The surface that this binder covers, on an archaeal Sm domain-containing protein, is assembled from helices, loops and a strand. It mixes nonpolar side chains, among them prolines, methionines, isoleucines and a phenylalanine, with charged ones, chiefly arginines.

The target's sequence is: MSYMDIGSRKFIAELSSMVNKKIIVRTTSNRSYTGTLLGYSTPSYSVVLSDVKDEEGHEYPRAVIYGHAITELFLAEEPLDMAELARRLEEIFPRMIKYYPEAKLITIMDRVKITESGIEGSGPIAERVRSIYERFLAEWKERKKE

The starting design is a helical minibinder of 69 residues: QSRAEIRGDIEVFNDYLAANGLPQLTAGMSADEIRRLFREQPRFLRDVFPAFARDPEAYIDAIVAEVKR

Folding the sequences together gives this model.
């Protein structure tokens, strides 16, 4: 079979979801580097980071950490609080919201679906929800700086 | 704001009205009934429809015209 198995596809999907997010990389020398994941190579899984800080506070605009030197990689951003987003949307769209916590999914009148990765849907509700979602994301990012 | 955008906004408002147990907009309603429904829902309208927030009376006029068309 010339395709990747399900586990390998899920691994790639999860790692790709961390692109443009803050991560922490630990190395075989037991050092940590924090930065924004710009991308990664296959099959070695070396990573390119931007705005990098080491444990001593030294800063680097870019860093490459080679895959053979990586022991762990952590997402350093808090997950989006979907329950809070659902509560805010309920205030704006009363009785129009359903929240599915296990799937981290919000629906609005079967017209719009909202996940941690974005918004699916078209039409007038989707247009209005995009601005609300973007404001929520901006506020969420500001709180994480504290 | 185009007529297509106004028709879309009517659909959104009708979903809101139905979800909240209020009458949906119909061509059979008087213009005064339509305006009253809009005046009674100011928070939803300001939060969801920027054109309403900018000029409520012009927006309501456009809605009434489109519902009655």
């Amino acid at each position: 079979m010339s395709y990747m198995d399900i586990g390998s596809r899920k691994f790639i999907a999860e790692l790709s979801s961390m692109v443009n997010k803050k991560i922490i990389v630990r190395t075989t020398s037991n050092r940590s580097y924090t930065g924004t994941l710009l991308g990664y190579s296959t099959p070695s899984y070396s990573v390119v980071l931007s705005d990098v800080k080491d444990e001593e506070g030294h800063e680097y605009p870019r860093a490459v950490i080679y895959g053979h030197a990586i022991t762990e990689l952590f997402l350093a951003e808090e997950p989006l609080d979907m329950a809070e987003l659902a509560r805010r949307l309920e205030e704006i769209f009363p009785r129009m919201i359903k929240y599915y916590p296990e799937a981290k999914l919000i629906t609005i009148m079967d017209r719009v679906k909202i996940t941690e990765s974005g918004i699916e849907g078209s039409g007038p509700i989707a247009e209005r929800v995009r601005s609300i979602y973007e404001r929520f994301l901006a506020e969420w990012k500001e709180r994480k700086k504290e | 704001q185009s007529r297509a955008e106004i028709r879309g906004d009517i659909e959104v408002f009708n979903d809101y009205l139905a979800a909240n147990g209020l009458p949906q907009l119909t061509a059979g309603m008087s213009a005064d009934e339509i305006r009253r429904l809009f005046r009674e829902q100011p928070r939803f309208l300001r939060d969801v429809f920027p054109a309403f927030a900018r000029d409520p009376e012009a927006y309501i006029d456009a809605i009434v015209a489109e519902v009655k068309r």

All structures here are predicted, and every verdict on binding is computed from their interfaces, not measured.

In the starting model, the binder's first helix lays Val12 against target Pro124 and Ile125, and Tyr16 against Pro94 and Met96. Its Asp9 and Asp15 form salt bridges with target Arg128 and Arg111 respectively, while Asn20 hydrogen-bonds to Arg95 and the backbone of Pro94. From the third helix, Phe44 and Val48 meet target Phe93, with Val48 also reaching Arg128. Throughout, residues numbered above 69 are the target's and the rest are the binder's. Each mutant is made from, and compared with, the best design so far, called the incumbent.

The first mutant, Gly8→Ser, scores above the starting design and becomes the incumbent. Both residues only graze target Pro124, so the contacts do not explain the gain.

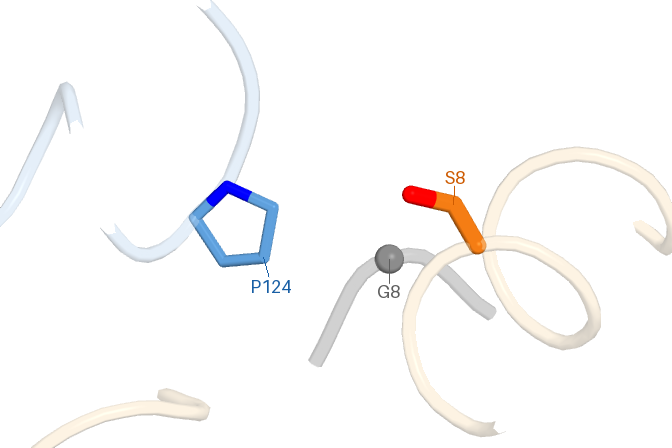
Gly8→Ser beside target Pro124, with the old side chain in gray, the new one in orange and the target in blue. Each close-up shows one of several predicted models, with close polar atoms joined by dashes; the description keeps to bonds found in a majority of the models.

Asn20→Glu is predicted to weaken binding greatly. In the incumbent, Asn20 lies against target Arg95 and hydrogen-bonds to the backbone of Pro94; the mutant cannot be placed with confidence. A proline backbone offers only an acceptor, so the likely trouble is that glutamate lacks the amide's ability to donate a hydrogen bond.

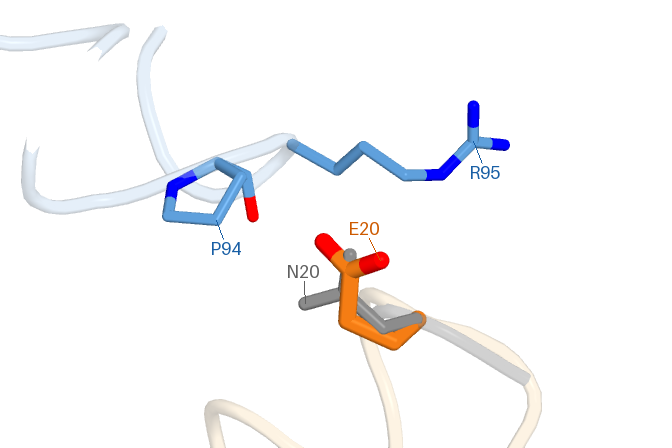
Asn20→Glu laid onto the incumbent's pose, with target Pro94 and Arg95.

Val12→Ile, in the first helix, is expected to hurt. Valine touches target Arg111, Pro124 and Ile125 in the incumbent, whereas isoleucine keeps only the latter two, and a backbone hydrogen bond between binder Glu11 and Arg111 also disappears. One extra carbon seems enough to disturb a close fit.

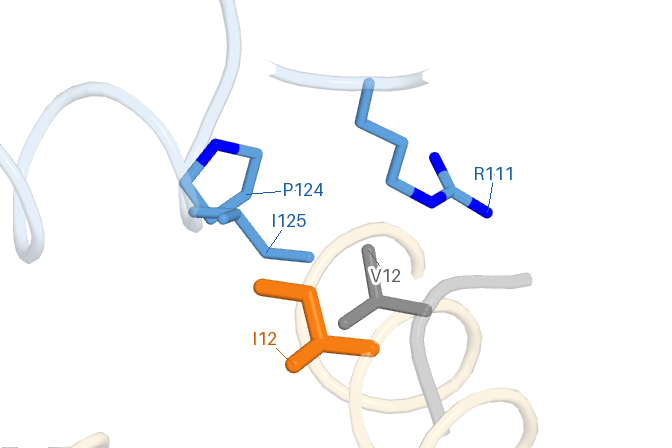
Val12→Ile among target Arg111, Pro124 and Ile125.

With Ala19→Asp, the modelled interaction gets much weaker. Alanine rests on target Arg95, and although an acid might seem a natural partner for arginine, no reliable pose emerges. A carboxylate may be costly to strip of water in a space suited to a methyl group, and aspartate is also a poorer helix former.

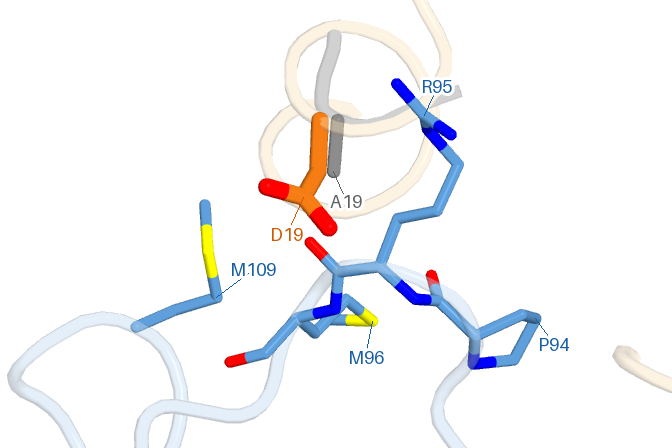
Ala19→Asp superimposed on the incumbent's pose, near target Pro94, Arg95, Met96 and Met109.

The double mutant Val12→Ile and Asp15→Arg scores below the incumbent. Asp15 lies against target Met109 and pairs with Arg111, so arginine would exchange an attraction for a meeting of like charges. The mutant's placement is uncertain, however, and since Val12→Ile is unfavorable alone, the arginine's share cannot be separated.

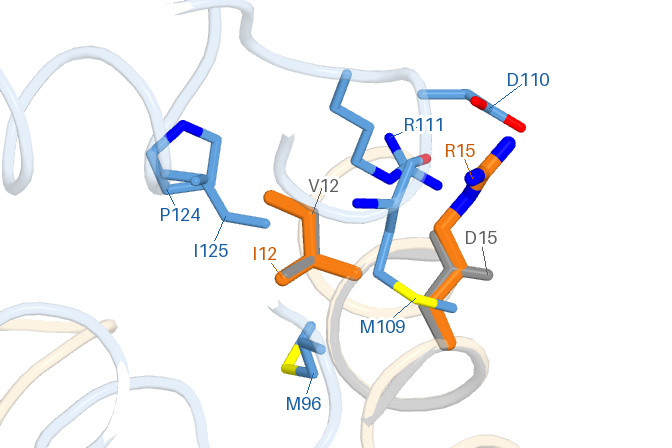
Val12→Ile and Asp15→Arg laid onto the incumbent's pose, with target Met109, Arg111, Pro124 and Ile125.

Combining Glu11→Tyr with Asn20→Gln is predicted to impair binding. The original residues make hydrogen bonds to target Arg111 and Pro94 respectively, and the model gives no dependable contacts for their replacements. Glutamine retains the amide but carries it one carbon farther out, perhaps overshooting the Pro94 backbone. The bulky tyrosine could equally be responsible.

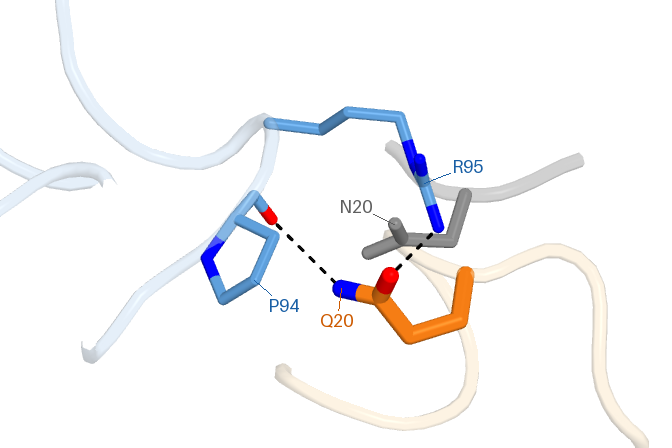
Asn20→Gln beside target Pro94 and Arg95.

In the third helix, Val48→Thr makes the modelled interaction weaker. The incumbent's valine sits against target Phe93 and Pro124, both nonpolar, while the mutant has no well-defined pose. Threonine has nearly the same shape but trades a methyl for a hydroxyl, which suggests that polarity itself is unwelcome here.

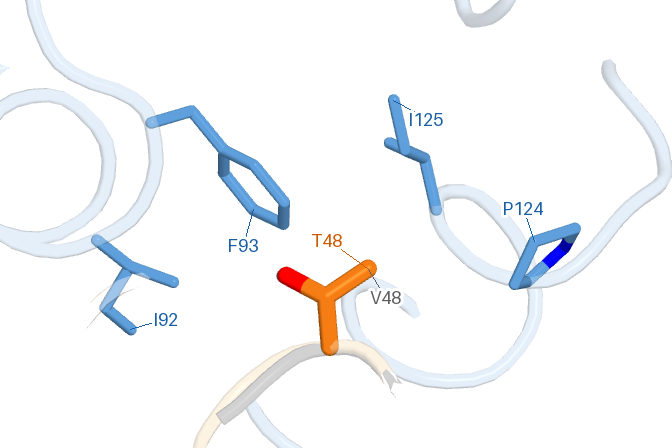
Val48→Thr with target Ile92, Phe93, Pro124 and Ile125.

Phe44→Ile together with Val48→Lys scores far below the incumbent. Phe44 contacts target Phe93 and Met96, and Val48 adjoins it on Phe93. Removing an aromatic ring while bringing a charge to the same oily patch plausibly spoils the packing, though there is no trustworthy pose and neither change is isolated.

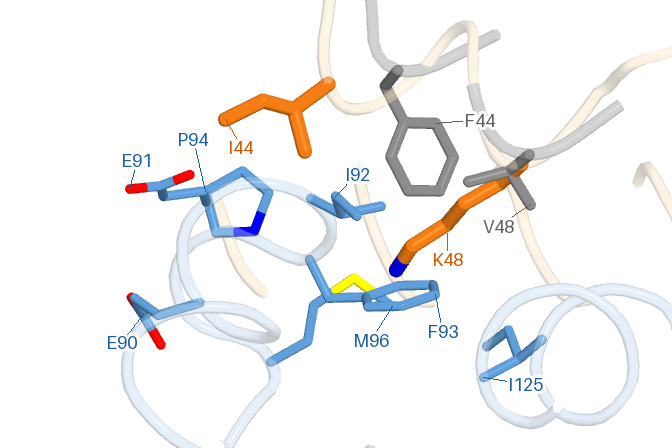
Phe44→Ile and Val48→Lys overlaid on the incumbent's pose, near target Ile92, Phe93, Met96 and Ile125.

The pair Val12→Phe and Phe44→Leu is expected to hurt. Both positions stay hydrophobic, yet the binder is no longer docked with confidence. Phenylalanine may crowd the space that valine occupies by target Pro124 and Ile125, and leucine may cover Phe93 and Met96 less well than a flat ring does.

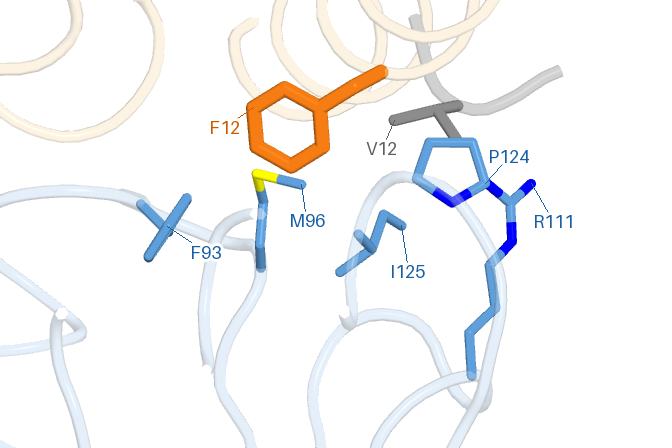
Val12→Phe amid target Phe93, Met96, Arg111, Pro124 and Ile125.

When Glu11→Gly accompanies Val48→Glu, predicted binding weakens sharply. The mutant's contacts cannot be read reliably, but the new glutamate would put a charge where valine meets target Phe93 and Pro124. Glycine could also loosen the first helix where Glu11 makes its backbone hydrogen bond with target Arg111.

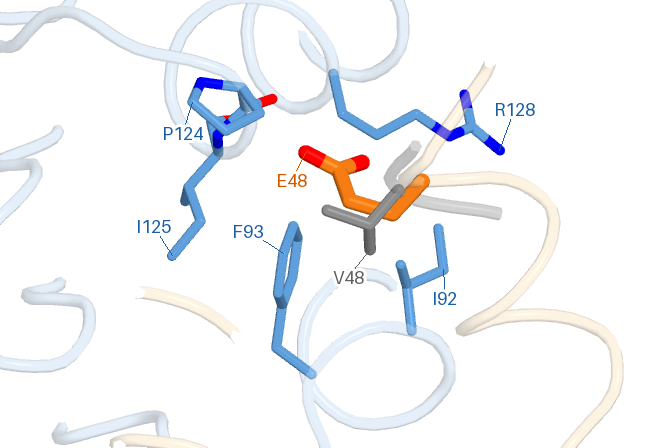
Val48→Glu laid onto the incumbent's pose, with target Ile92, Phe93, Pro124, Ile125 and Arg128.

A mutant carrying Tyr16→Leu and Ala19→Glu is predicted to impair binding severely. It gives up the ring that lies across target Pro94 and Met96 along with the small side chain next to Arg95, and finds no convincing pose. Either loss could matter, although the result agrees with the earlier failure of an acid at position 19.

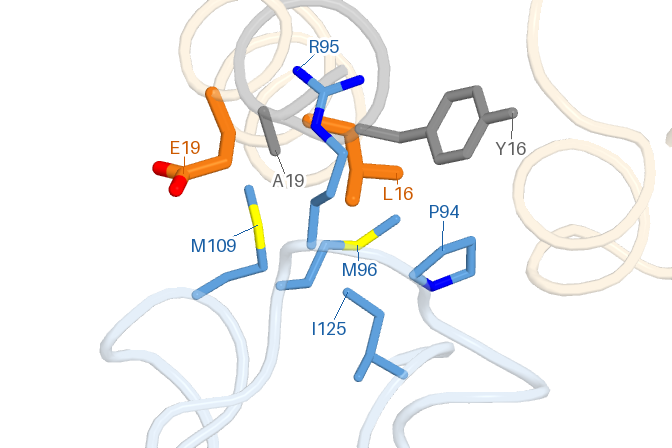
Tyr16→Leu and Ala19→Glu near target Pro94, Arg95, Met96 and Met109.

Tyr16→Arg with Phe44→Tyr leaves the modelled interaction far weaker. The two original rings cover target Phe93, Pro94 and Met96 between them; where their replacements sit is uncertain. Arginine would bring positive charge near target Arg95, and tyrosine would add a hydroxyl to a nonpolar contact, so both may contribute.

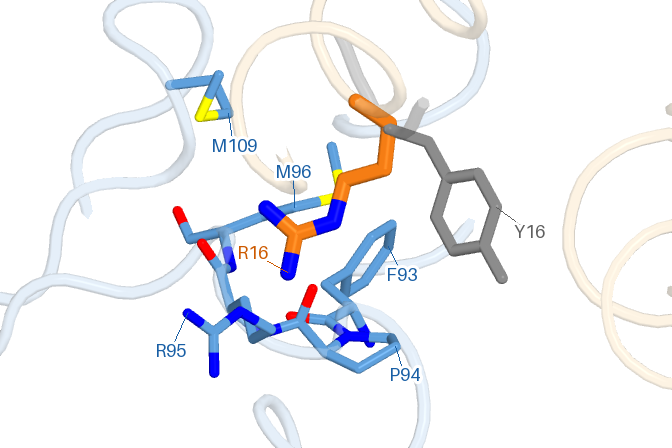
Tyr16→Arg superimposed on the incumbent's pose, with target Phe93, Pro94, Arg95 and Met96.

The single change Val48→Leu scores far below the incumbent. Leucine is amply hydrophobic for target Phe93 and Pro124, yet the model cannot settle on a pose. Shape is the probable cause, since leucine is longer than valine and branches farther from the backbone.

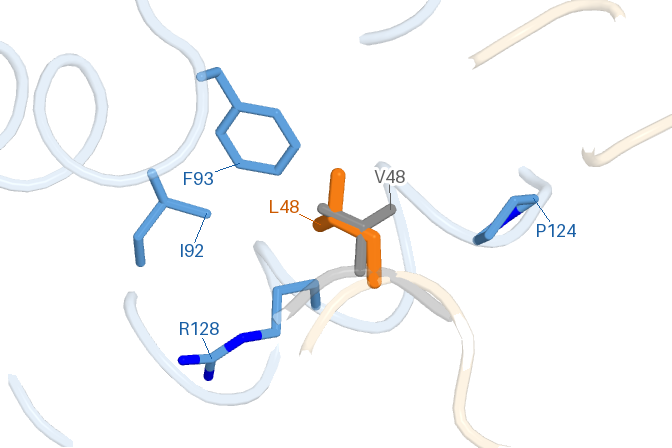
Val48→Leu overlaid on the incumbent's pose, beside target Ile92, Phe93, Pro124 and Arg128.

Val48→Trp is expected to hurt badly. No credible arrangement replaces valine's contacts with target Phe93 and Pro124, presumably because the indole is too large for the space. Taken with threonine and leucine, this suggests a site that discriminates by both polarity and size.

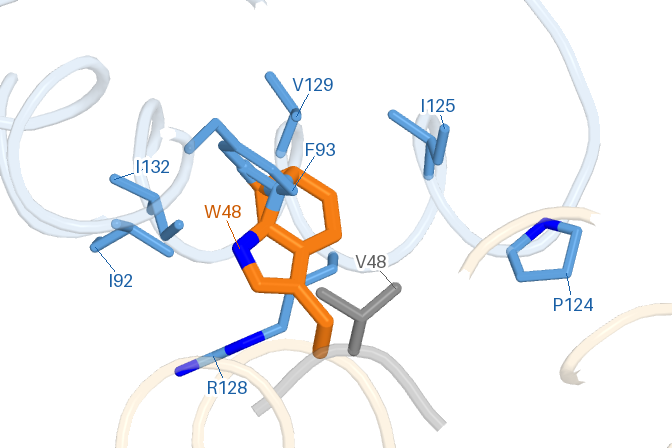
Val48→Trp among target Phe93, Pro124, Ile125, Arg128, Val129 and Ile132.

Phe38→Met combined with Asp47→Leu is predicted to strengthen binding greatly, and both changes pass into the new incumbent. Position 38, in the second helix, has no consistent contact with the target before or after. At position 47, a backbone hydrogen bond with target Arg128 gives way to leucine packing against Ile92. Extending the nonpolar contact is an appealing explanation, though neither change is tested alone.

The first helix adjusts as well. Binder Ser8 and Glu11 now lean on target Pro124, and Asp9 gains a salt bridge with Arg128. Meanwhile the Glu11 hydrogen bond and Val12 contact with Arg111 are lost, as is the contact of Ala19 with Arg95.

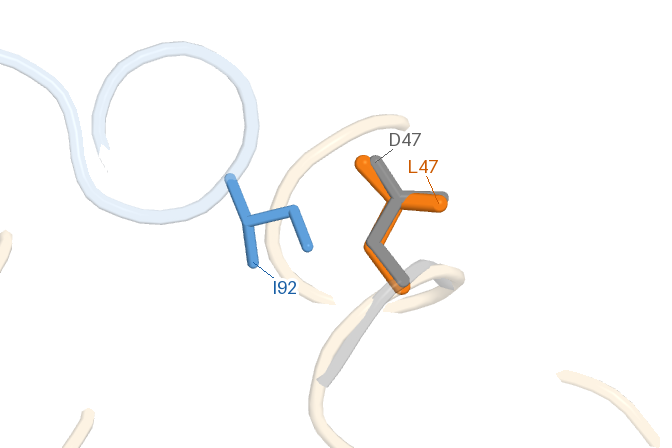
Asp47→Leu beside target Ile92, with the old binder laid onto the new pose.

Ser8→Glu with Asp9→Glu leaves predicted binding about level, and the incumbent stays. Position 8 still touches target Pro124, while position 9 exchanges its salt bridge with Arg128 for contact with that proline. Binder Val12, Ala19 and Phe44 pick up target Arg111, Arg95 and Met96 respectively, but Glu11 leaves Pro124, and Val48 and Phe49 leave Arg128. The gains and losses appear to cancel.

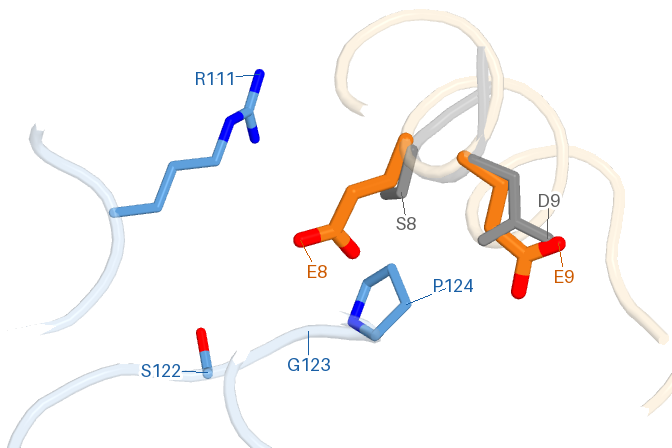
Ser8→Glu and Asp9→Glu near target Arg111, Ser122, Gly123 and Pro124, with the old binder laid onto the new pose.

The modelled interaction gets much weaker with Val12→Met and Asp15→Val. The mutant has no secure placement, but methionine would be another oversized replacement against target Pro124 and Ile125. Valine at position 15 forfeits the salt bridge with Arg111 and, being short and less suited to a helix, may offer little in return.

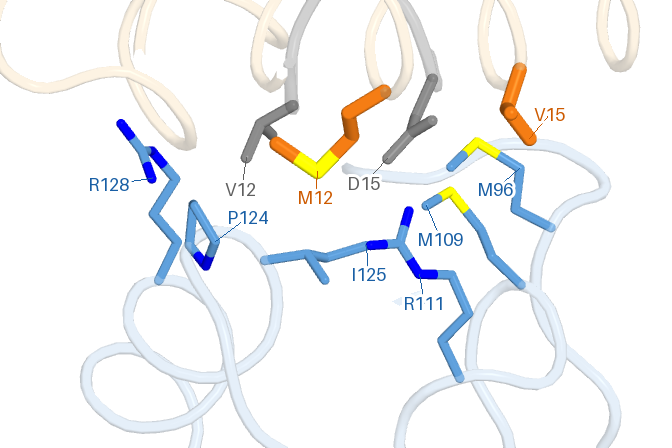
Val12→Met and Asp15→Val with target Met109, Arg111, Pro124 and Ile125.

Ser8→Gly with Asp15→Leu is predicted to improve binding, and this mutant becomes the incumbent. The restored glycine only brushes target Pro124, where serine had packed. Leucine gives up the salt bridge but nestles against Met109, Arg111 and Ile125, and binder Ala19 gains contact with Met109. Nonpolar packing, to which an arginine's stem can contribute, may outweigh the lost ion pair, although the two changes are not separated in this background.

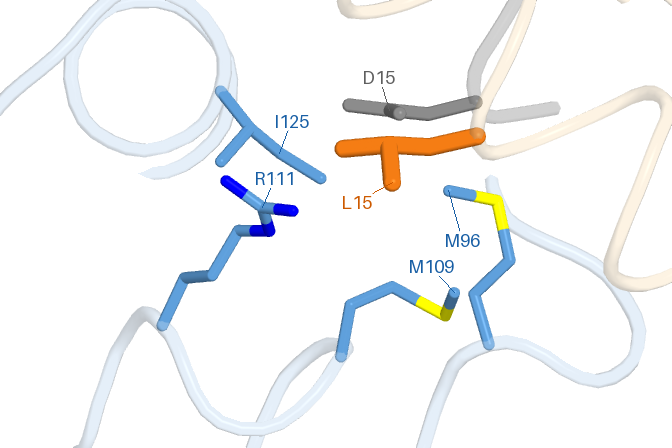
Asp15→Leu among target Met96, Met109, Arg111 and Ile125.

This last incumbent is the best design overall. It carries Asp15→Leu, Phe38→Met and Asp47→Leu, scores far above the start and has a confidently predicted interface. Its sequence is: QSRAEIRGDIEVFNLYLAANGLPQLTAGMSADEIRRLMREQPRFLRLVFPAFARDPEAYIDAIVAEVKR

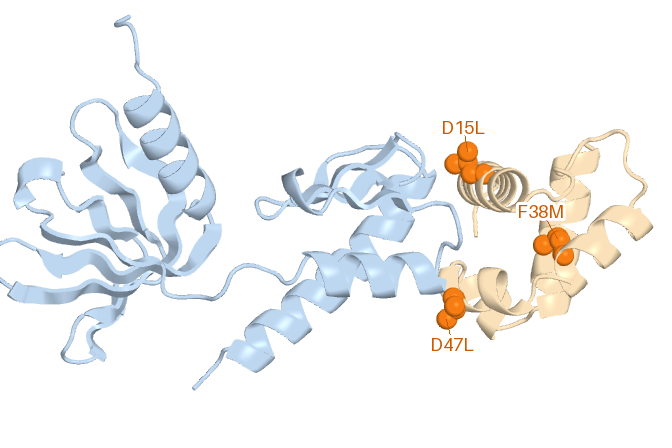
The whole final complex, with the target in pale blue, the binder in pale orange and the side chains that differ from the start as orange spheres.

The predictions favor a binder that covers this target's nonpolar patches with closely fitted side chains from two helices. Compact valines suit position 12, against target Pro124 and Ile125, and position 48, against Phe93 and Arg128. Leucines at 15 and 47 extend the coverage around Met109 and onto Ile92, though each arrives with a companion change. The best model also keeps aromatic rings at 16, over Pro94 and Met96, and at 44, on Phe93, with the evidence again coming from double mutants. A small alanine suits position 19.

Polar groups are favored at particular places. Asn20 supplies a donor to the backbone of target Pro94, and Asp9 and Glu11 pair with Arg128 and Arg111 in the final model, although the Asp9 bridge seems exchangeable for other contacts. Position 8 appears tolerant. The predictions argue against extra bulk at 12 or 48, polarity or charge at 48, and acids at 19 or 20, where a nearby target arginine is not enough to make a negative charge welcome.